The target is a hydrogenase expression/formation protein from Pseudomonadota, possibly a single domain of it, and the starting design is a helical minibinder of 79 residues. All structures and binding outcomes described here come from computational prediction, not experiment.

Target sequence: MSSPLIDRLTDELGYPRVTIKTLDAVLHAADNAVLFFTADPANTPEANDVAVVLPELVKHFNGRITPAVVAREDERTLQAMYGFELWPALVFLRKNQYLGTISKIRDWTDYLEQIQGFLDAGPVRPPAPRIPIIPA

Starting design: SPVEDEIRSVAVNLLIYFRKARELDEEGREELKKLVKEFFKEHGGHHFDHDEDLEEILEEALEGGPAALFLFIIEILFN

Modelled complex:
């Protein structure tokens, strides 16, 4: 499911919707990308809050980050790849390399400090995904 | 710019406060609306003073839709 404010990002602001199949092309179209993971906004209302803040972050960084909205059907697979647990989430990447994640809604200054830190420090290993214990 | 960043910071803070506003009583909700109206007076200058549109946006924000208030702040004060 989506919401009008999330749809605004793709339909009015032109943010690409990324799938597993298109991920590589989207990531290589810019130096740094931010992938927006929304979950179901009916169950995660903060997704709408991040949806209206994200364009202002993109403007502030003035072309240094390029946004995309993750297709809902691929969110869980990509969540596992980047190792985040809390929703909504912004995942920052430099090409195919992980920079960092910001989950939930944050203060403006907190966003600026974390994003600048990701850009300055460069790629790191994403957190390990939770692996369930499966008895033999 | 520094002024634009200040406006964005206040707008995000207001968004977060309104997200929590469901826990406020009627007096607390009226105080929160008054805070926003005073913010527009300080930063608006000759801005549109039709309180009717702002009141509708504030009521929506109190009912769980604070993202619309954020957009209203950005659109009005940056245009």
């Amino acid at each position: 499911m989506s919401s009008p404010l999330i749809d605004r990002l793709t339909d009015e602001l032109g943010y690409p919707r990324v799938t597993i199949k298109t991920l590589d092309a989207v990531l290589h179209a810019a130096d740094n990308a931010v992938l927006f993971f929304t979950a179901d906004p009916a169950n995660t209302p903060e997704a709408n809050d991040v949806a209206v803040v994200l364009p202002e972050l993109v403007k502030h960084f003035n072309g240094r980050i390029t946004p995309a909205v993750v297709a809902r059907e691929d969110e869980r697979t990509l969540q596992a790849m980047y190792g985040f647990e809390l929703w909504p989430a912004l995942v920052f990447l430099r090409k195919n390399q992980y920079l960092g994640t910001i989950s939930k809604i944050r203060d403006w200054t907190d966003y600026l400090e974390q994003i600048q830190g990701f850009l300055d420090a460069g790629p790191v290993r994403p957190p390990a995904p939770r692996i369930p214990i499966i008895p033999a | 710019s520094p002024v634009e960043d200040e406006i964005r910071s206040v707008a995000v803070n207001l968004l977060i406060y309104f997200r929590k506003a469901r826990e406020l009583d009627e007096e607390g909700r009226e105080e929160l609306k008054k805070l926003v109206k005073e913010f527009f007076k300080e930063h608006g200058g000759h801005h549109f003073d039709h309180d009717e549109d702002l009141e509708e946006i504030l009521e929506e924000a109190l009912e769980g839709g604070p993202a619309a208030l954020f957009l209203f702040i950005i659109e009005i004060l940056f245009n």

The binder rests its first and fourth helices on the target. On helix 1, V12 packs against target V53, D107 and W108, flanked by S9 on W108, I16 on I105, and L15 on D49 and I105. Binder D5 hydrogen-bonds to target H60, while binder R8 and R19 form salt bridges with E56 and D49, respectively. From helix 4, A67, F70, L71 and I74 cover a target helix spanning N48, V52, V53 and E56.

## Candidate 1: F48G

Binder F48, in helix 3, has no steady contact with the target. Replacing it with glycine is predicted to stabilize the complex, and this candidate becomes the best design so far. G48 makes no steady contact either, so any benefit is probably indirect, perhaps through the way the binder's helices settle together.

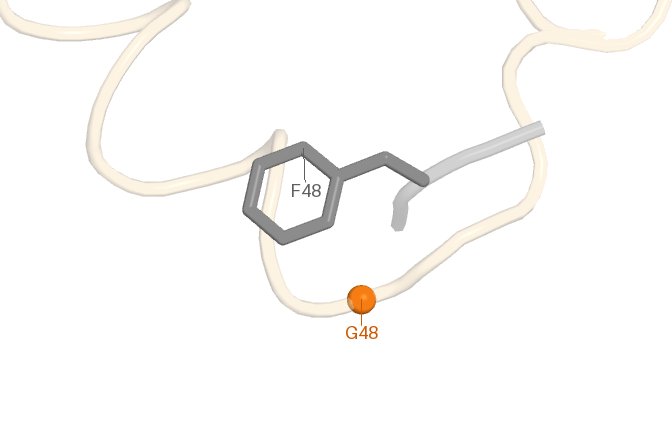
F48G, with no target residue near enough to draw; close-ups show the old side chain in gray, the new in orange and target residues in blue. These views use one predicted model apiece and draw its polar contacts as dashes; the text counts only contacts that most of the models share.

## Candidate 2: D5S+V12Q+F78W

Binder D5 bonds to target H60, V12 packs on V53, D107 and W108, and F78 grazes E56. Together the changes are predicted to destabilize the complex severely, and no reliable binding arrangement emerges. A polar glutamine in valine's largely hydrophobic site is a plausible cause, although the three effects cannot be separated.

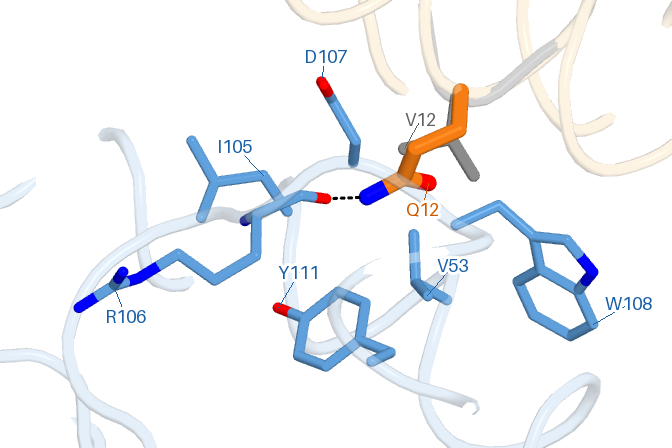
V12Q beside target V53, I105, D107 and W108.

## Candidate 3: D5N

This change swaps the binder aspartate that bonds to target H60 for its neutral amide. Predicted stability is essentially unchanged, and D5 stays. Asparagine keeps the hydrogen bond, suggesting that this contact does not require a negative charge.

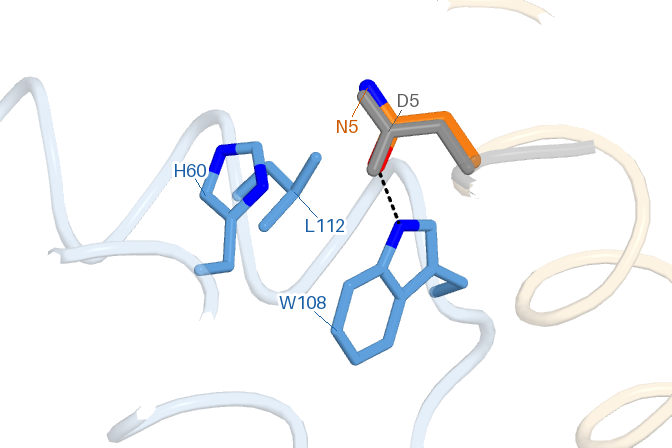
D5N with target H60, W108 and L112.

## Candidate 4: S9K+V12L+V36A

Binder S9 lies against target W108, V12 against V53, D107 and W108, and V36, in helix 2, has no steady target contact. The combination is predicted to stabilize the complex. It becomes the best design so far, carrying all three changes forward with F48G.

K9 still packs on W108, and A36 makes no steady contact. L12 keeps valine's partners and also reaches I105 and Y111. The longer nonpolar side chain may fill this site more completely, but it is not tested apart from the other two changes.

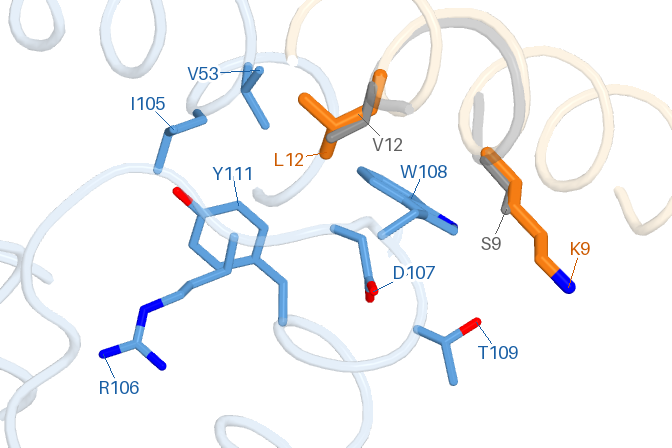
V12L and S9K among target V53, I105, D107, W108 and Y111.

## Candidate 5: L71D

In the best design so far, binder L71 packs on the target's R8 and V52. Aspartate here is predicted to destabilize the complex sharply, leaving the binder's placement uncertain. Trading the nonpolar cover over V52 for a charge is probably costly when nothing else changes.

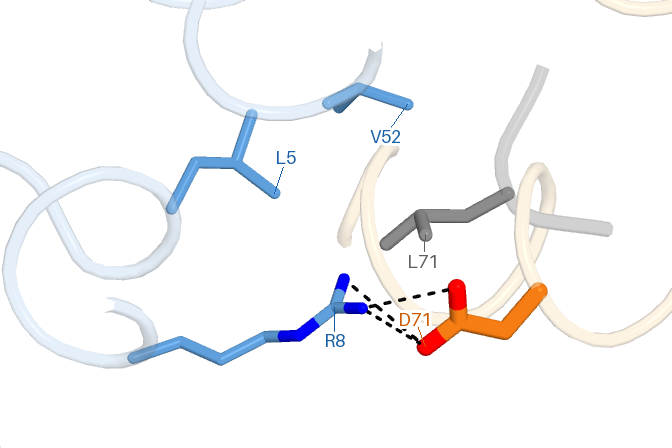
L71D near target L5, R8 and V52.

## Candidate 6: D5Y+P66D+A67L

Binder D5 bonds to target H60, P66 only brushes D49, and A67 sits against N48 and V52. A large destabilization is predicted, with no dependable model of the complex. Leucine may crowd the space that alanine occupies, D66 may repel target D49, and tyrosine may lose the H60 bond. None of these effects is isolated.

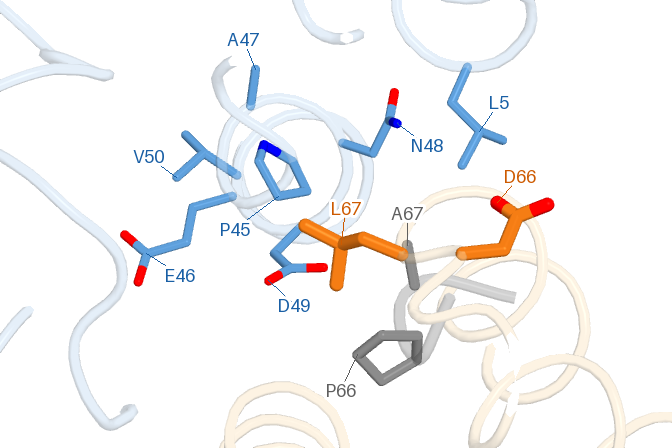
A67L and P66D overlaid on the earlier pose, near target P45, N48 and D49.

## Candidate 7: D5N+A68Y+L71D

Binder D5 bonds to target H60, A68 has no steady contact, and L71 packs on target R8 and V52. This candidate is predicted to leave stability about where it is, and it is not adopted.

N5 retains the H60 bond, Y68 packs on target L5, and D71 forms a salt bridge with target R8. L71D is therefore tolerated in this company, despite its result alone. The tyrosine may replace lost nonpolar contact and hold helix 4 where the salt bridge can form, though D5N could also contribute.

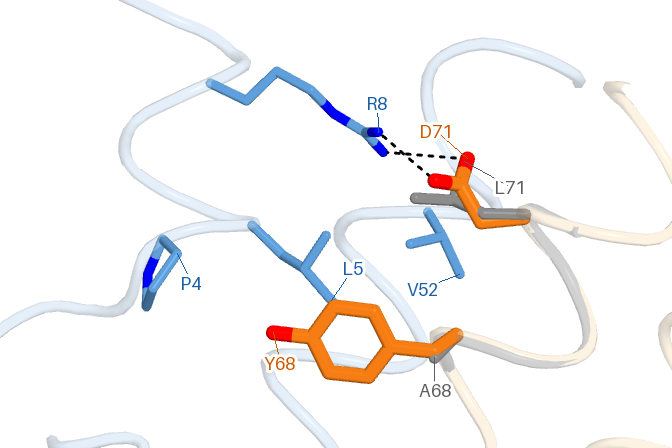
L71D and A68Y with target P4, L5, R8 and V52.

## Candidate 8: P66R

Binder P66, in helix 4, makes only glancing contact with target D49. Arginine in its place is predicted to destabilize the complex greatly, and no convincing pose results. So light a contact does not explain the loss. Proline's rigid backbone may help set the start of the helix, or arginine may be too large for the space.

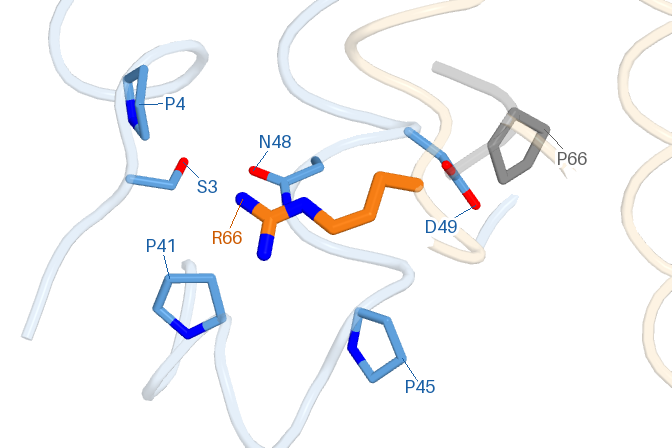
P66R overlaid on the earlier pose, near target P45, N48 and D49.

## Candidate 9: R8M+L12E+I16L

Binder R8 pairs with target E56 and packs on W108, L12 fills the site lined by V53, I105, D107, W108 and Y111, and I16 touches I105 and D107. The changes are predicted to destabilize the complex markedly, and the binder finds no well-defined position. Glutamate at 12 is a likely contributor, since it would bury a negative charge beside target D107, but the other changes may matter too.

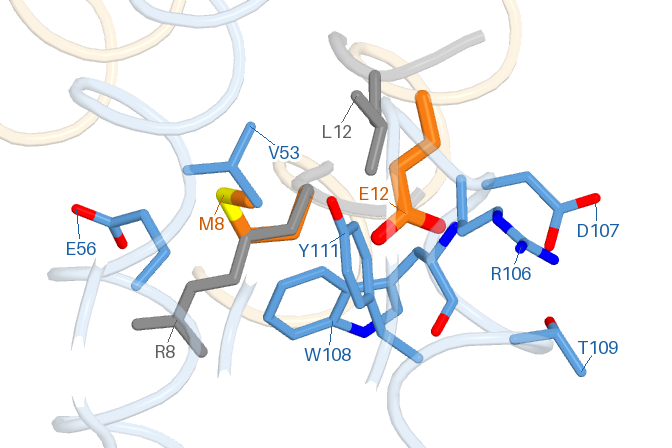
L12E and R8M overlaid on the earlier pose, with target V53, E56, D107 and W108.

## Candidate 10: L12E+R19W+P66V

Binder L12 occupies the site beside target W108, and P66 grazes D49. R19 forms a salt bridge with D49, packs on P45 and hydrogen-bonds to its backbone. The prediction is a strongly destabilized complex with no trustworthy geometry. L12E is shared with the previous candidate, which adds to the suspicion against it, although tryptophan also removes the charge that pairs with D49.

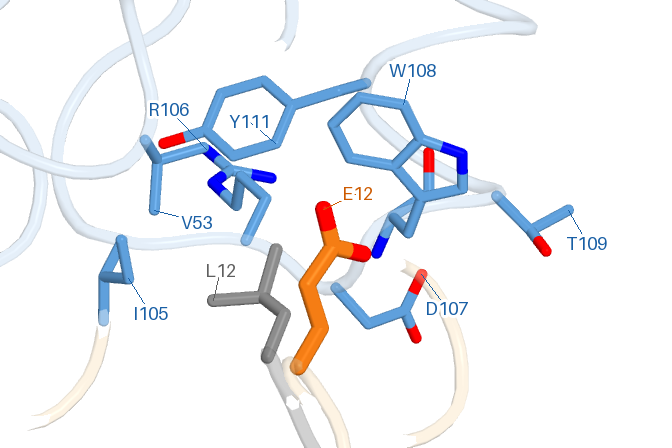
L12E overlaid on the earlier pose, among target V53, I105, D107, W108 and Y111.

## Candidate 11: L12H

Here binder L12, which touches target V53, I105, D107, W108 and Y111, is changed alone. Histidine is predicted to destabilize the complex substantially. It stays in the site, gaining packing on R106 and a hydrogen bond to its backbone while losing I105. The new bond apparently cannot repay the burial of a polar, rigid ring where leucine fits.

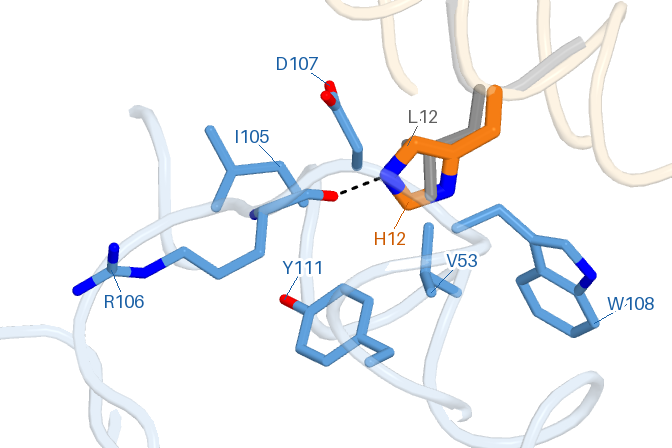
L12H with target V53, I105, R106, W108 and Y111.

## Candidate 12: D5G+R8K+F70L

Binder D5 bonds to target H60, R8 engages E56 and W108, and F70 lies across V52, V53 and E56. These changes are predicted to destabilize the complex heavily, and the pose becomes unreliable. Leucine would cover less of the two valines, while glycine has no side chain to offer H60 and tends to loosen a helix. The share of each change, including R8K, is unknown.

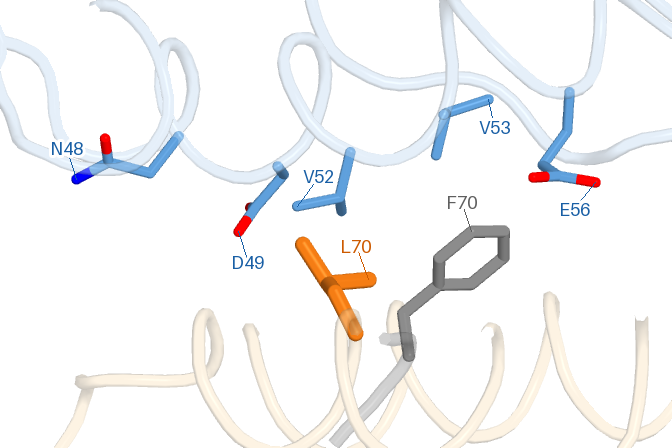
F70L overlaid on the earlier pose, with target V52, V53 and E56.

## Candidate 13: D5N+K33F+F78L

Binder D5 bonds to target H60, K33 in helix 2 has no steady contact, and F78 just reaches E56. The candidate is predicted to destabilize the complex by a wide margin. The contacts do not explain this: N5 keeps its bond, F33 gains no partner and L78 still grazes E56. Since D5N is neutral in earlier candidates, K33F or F78L may be disturbing the binder's own fold.

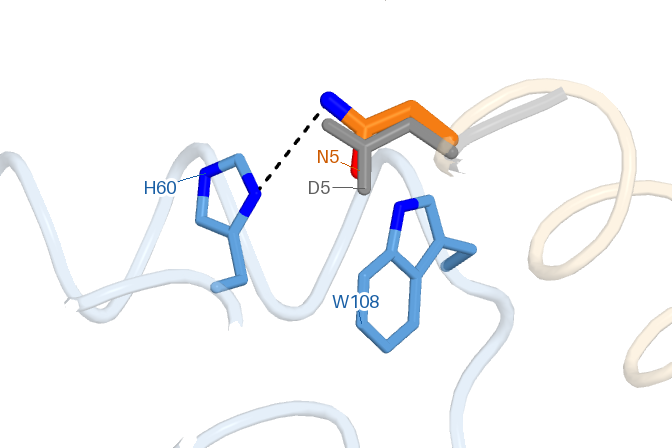
D5N beside target H60 and W108.

## Candidate 14: R8Y+L15F+R19F

Three helix 1 residues become aromatic: R8, which contacts target E56 and W108; L15, which packs on D49; and R19, which holds D49 and P45. Severe destabilization is predicted, with no credible bound arrangement. Two phenylalanines could crowd target D49 while leaving its charge unpaired, although this candidate cannot assign the loss to one change.

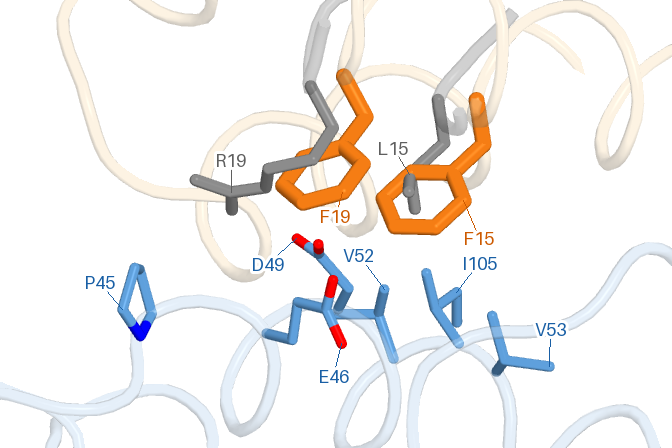
R19F and L15F overlaid on the earlier pose, near target P45, E46, D49 and I105.

## Candidate 15: A68Y

Binder A68, in helix 4, has no steady target contact. Tyrosine is predicted neither to stabilize nor to destabilize the complex appreciably, so alanine is retained. Y68 again packs on target L5. This peripheral contact seems to add little while L71 is present, even if it helps in candidate 7.

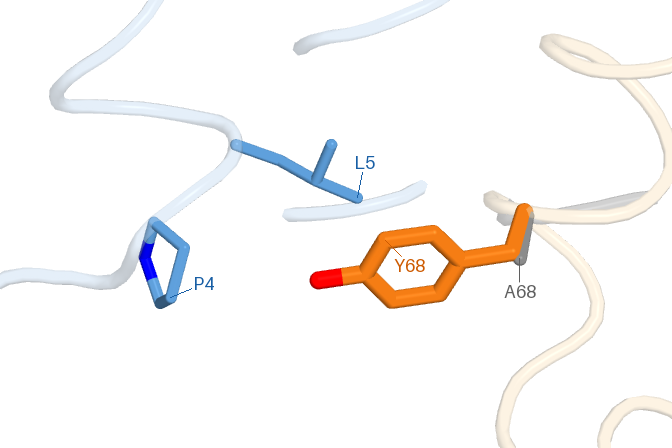
A68Y next to target P4 and L5.

## Candidate 16: E23K

This change reverses the charge of binder E23, a helix 1 residue without a steady target partner. It is predicted to destabilize the complex. K23 has no partner either, so direct contacts offer no explanation; a shift in the binder's internal charge balance is one possibility.

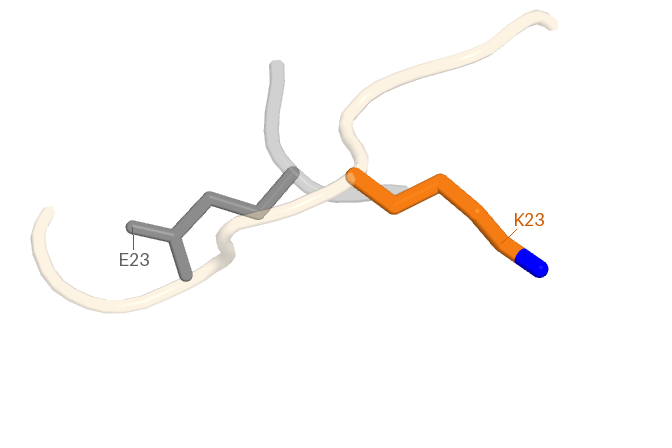
E23K, with no target residue near enough to draw.

## Candidate 17: H47Y

Binder H47 sits in a loop and makes no steady contact with the target. With tyrosine, predicted stability holds about level, and the change is not kept. Y47 also stays clear of the target, which probably accounts for the lack of effect.

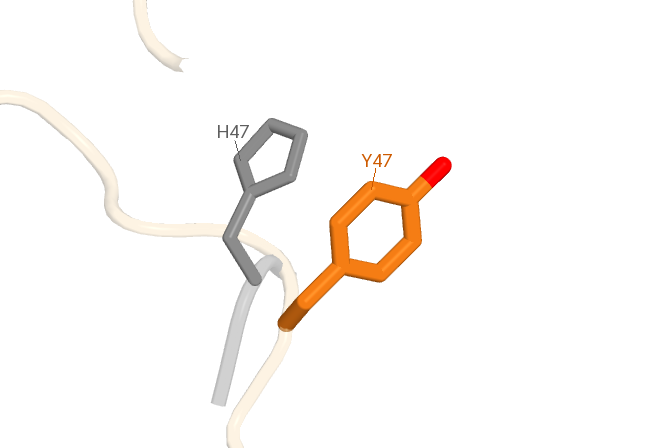
H47Y, with no target residue close enough to appear.

## Candidate 18: R8Y

Binder R8 forms a salt bridge with target E56 and packs on both E56 and W108. Tyrosine alone has little effect on the predicted stability of the complex, and arginine stays. Y8 hydrogen-bonds to E56 and keeps both packing partners, although binder D5 loses its bond to H60 and I74 its contact with E56. The salt bridge thus appears replaceable, which points to L15F or R19F as the likelier problem in candidate 14.

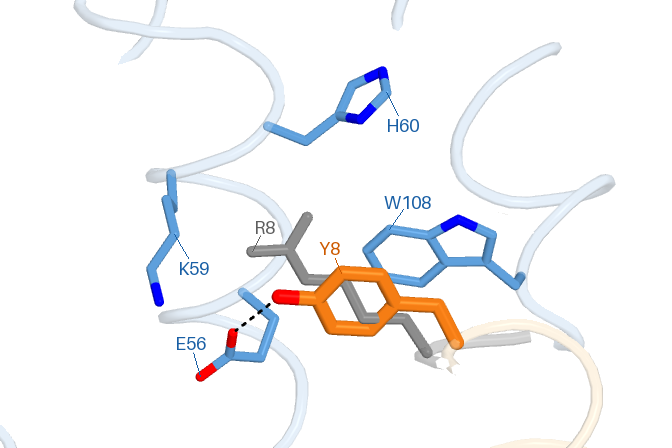
R8Y with target E56, K59, H60 and W108.

## Candidate 19: L12S+R19Y+I74K

Binder L12 fills the site between target V53 and W108, R19 holds D49 and P45, and I74 packs on E56. The combination is predicted to destabilize the complex drastically, and no secure pose is found. Serine would leave the hydrophobic site underfilled and tyrosine would forfeit the D49 salt bridge, but neither is separated from I74K.

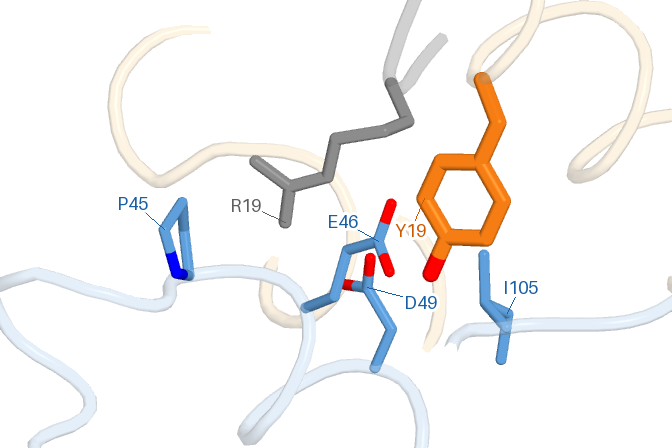
R19Y overlaid on the earlier pose, near target P45, E46, D49 and I105.

## The final design and what the target favors

The best design overall is candidate 4, which differs from the start by S9K+V12L+V36A+F48G. It is predicted to form a far more stable complex than the starting design, with a confidently modelled interface.

Final design: SPVEDEIRKVALNLLIYFRKARELDEEGREELKKLAKEFFKEHGGHHGDHDEDLEEILEEALEGGPAALFLFIIEILFN

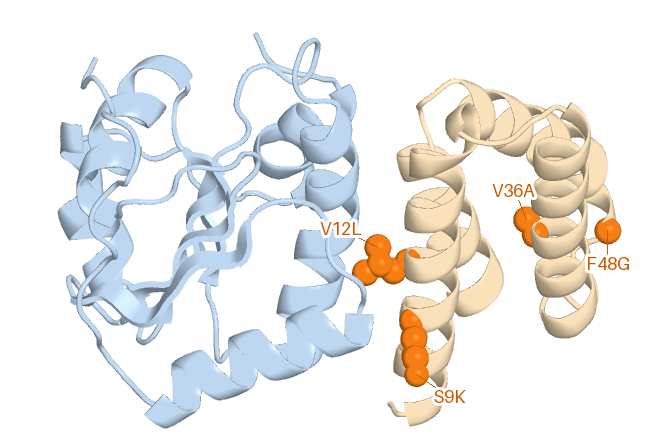
The final complex, with the target in pale blue, the binder in pale orange and the side chains that differ from the start as orange spheres.

The predictions favor a nonpolar, aliphatic side chain such as leucine at binder position 12, set among target V53, I105, D107, W108 and Y111. Every candidate with a polar or charged residue there fares far worse, although only histidine is tested alone. On helix 4, they favor nonpolar cover for target V52 and V53, supplied by a small A67, an aromatic F70 and L71. Aspartate at 71 is tolerated only alongside D5N+A68Y.

Around this core, the favored designs give the target's polar groups a partner. Binder position 5 accepts aspartate or asparagine opposite H60, and position 8 accepts arginine or tyrosine, each able to bond to E56 and pack on W108. R19 pairs with D49 and the P45 backbone, and every candidate with an aromatic replacement fares far worse. K9, L15, I16 and I74 complete the interface. For these four, as for R19, A67 and F70, the evidence comes only from combined changes.

Finally, the predictions favor keeping P66 and treating positions away from the interface with care. F48G helps and E23K hurts with no steady target contact, whereas A68Y adds a contact without a predicted gain.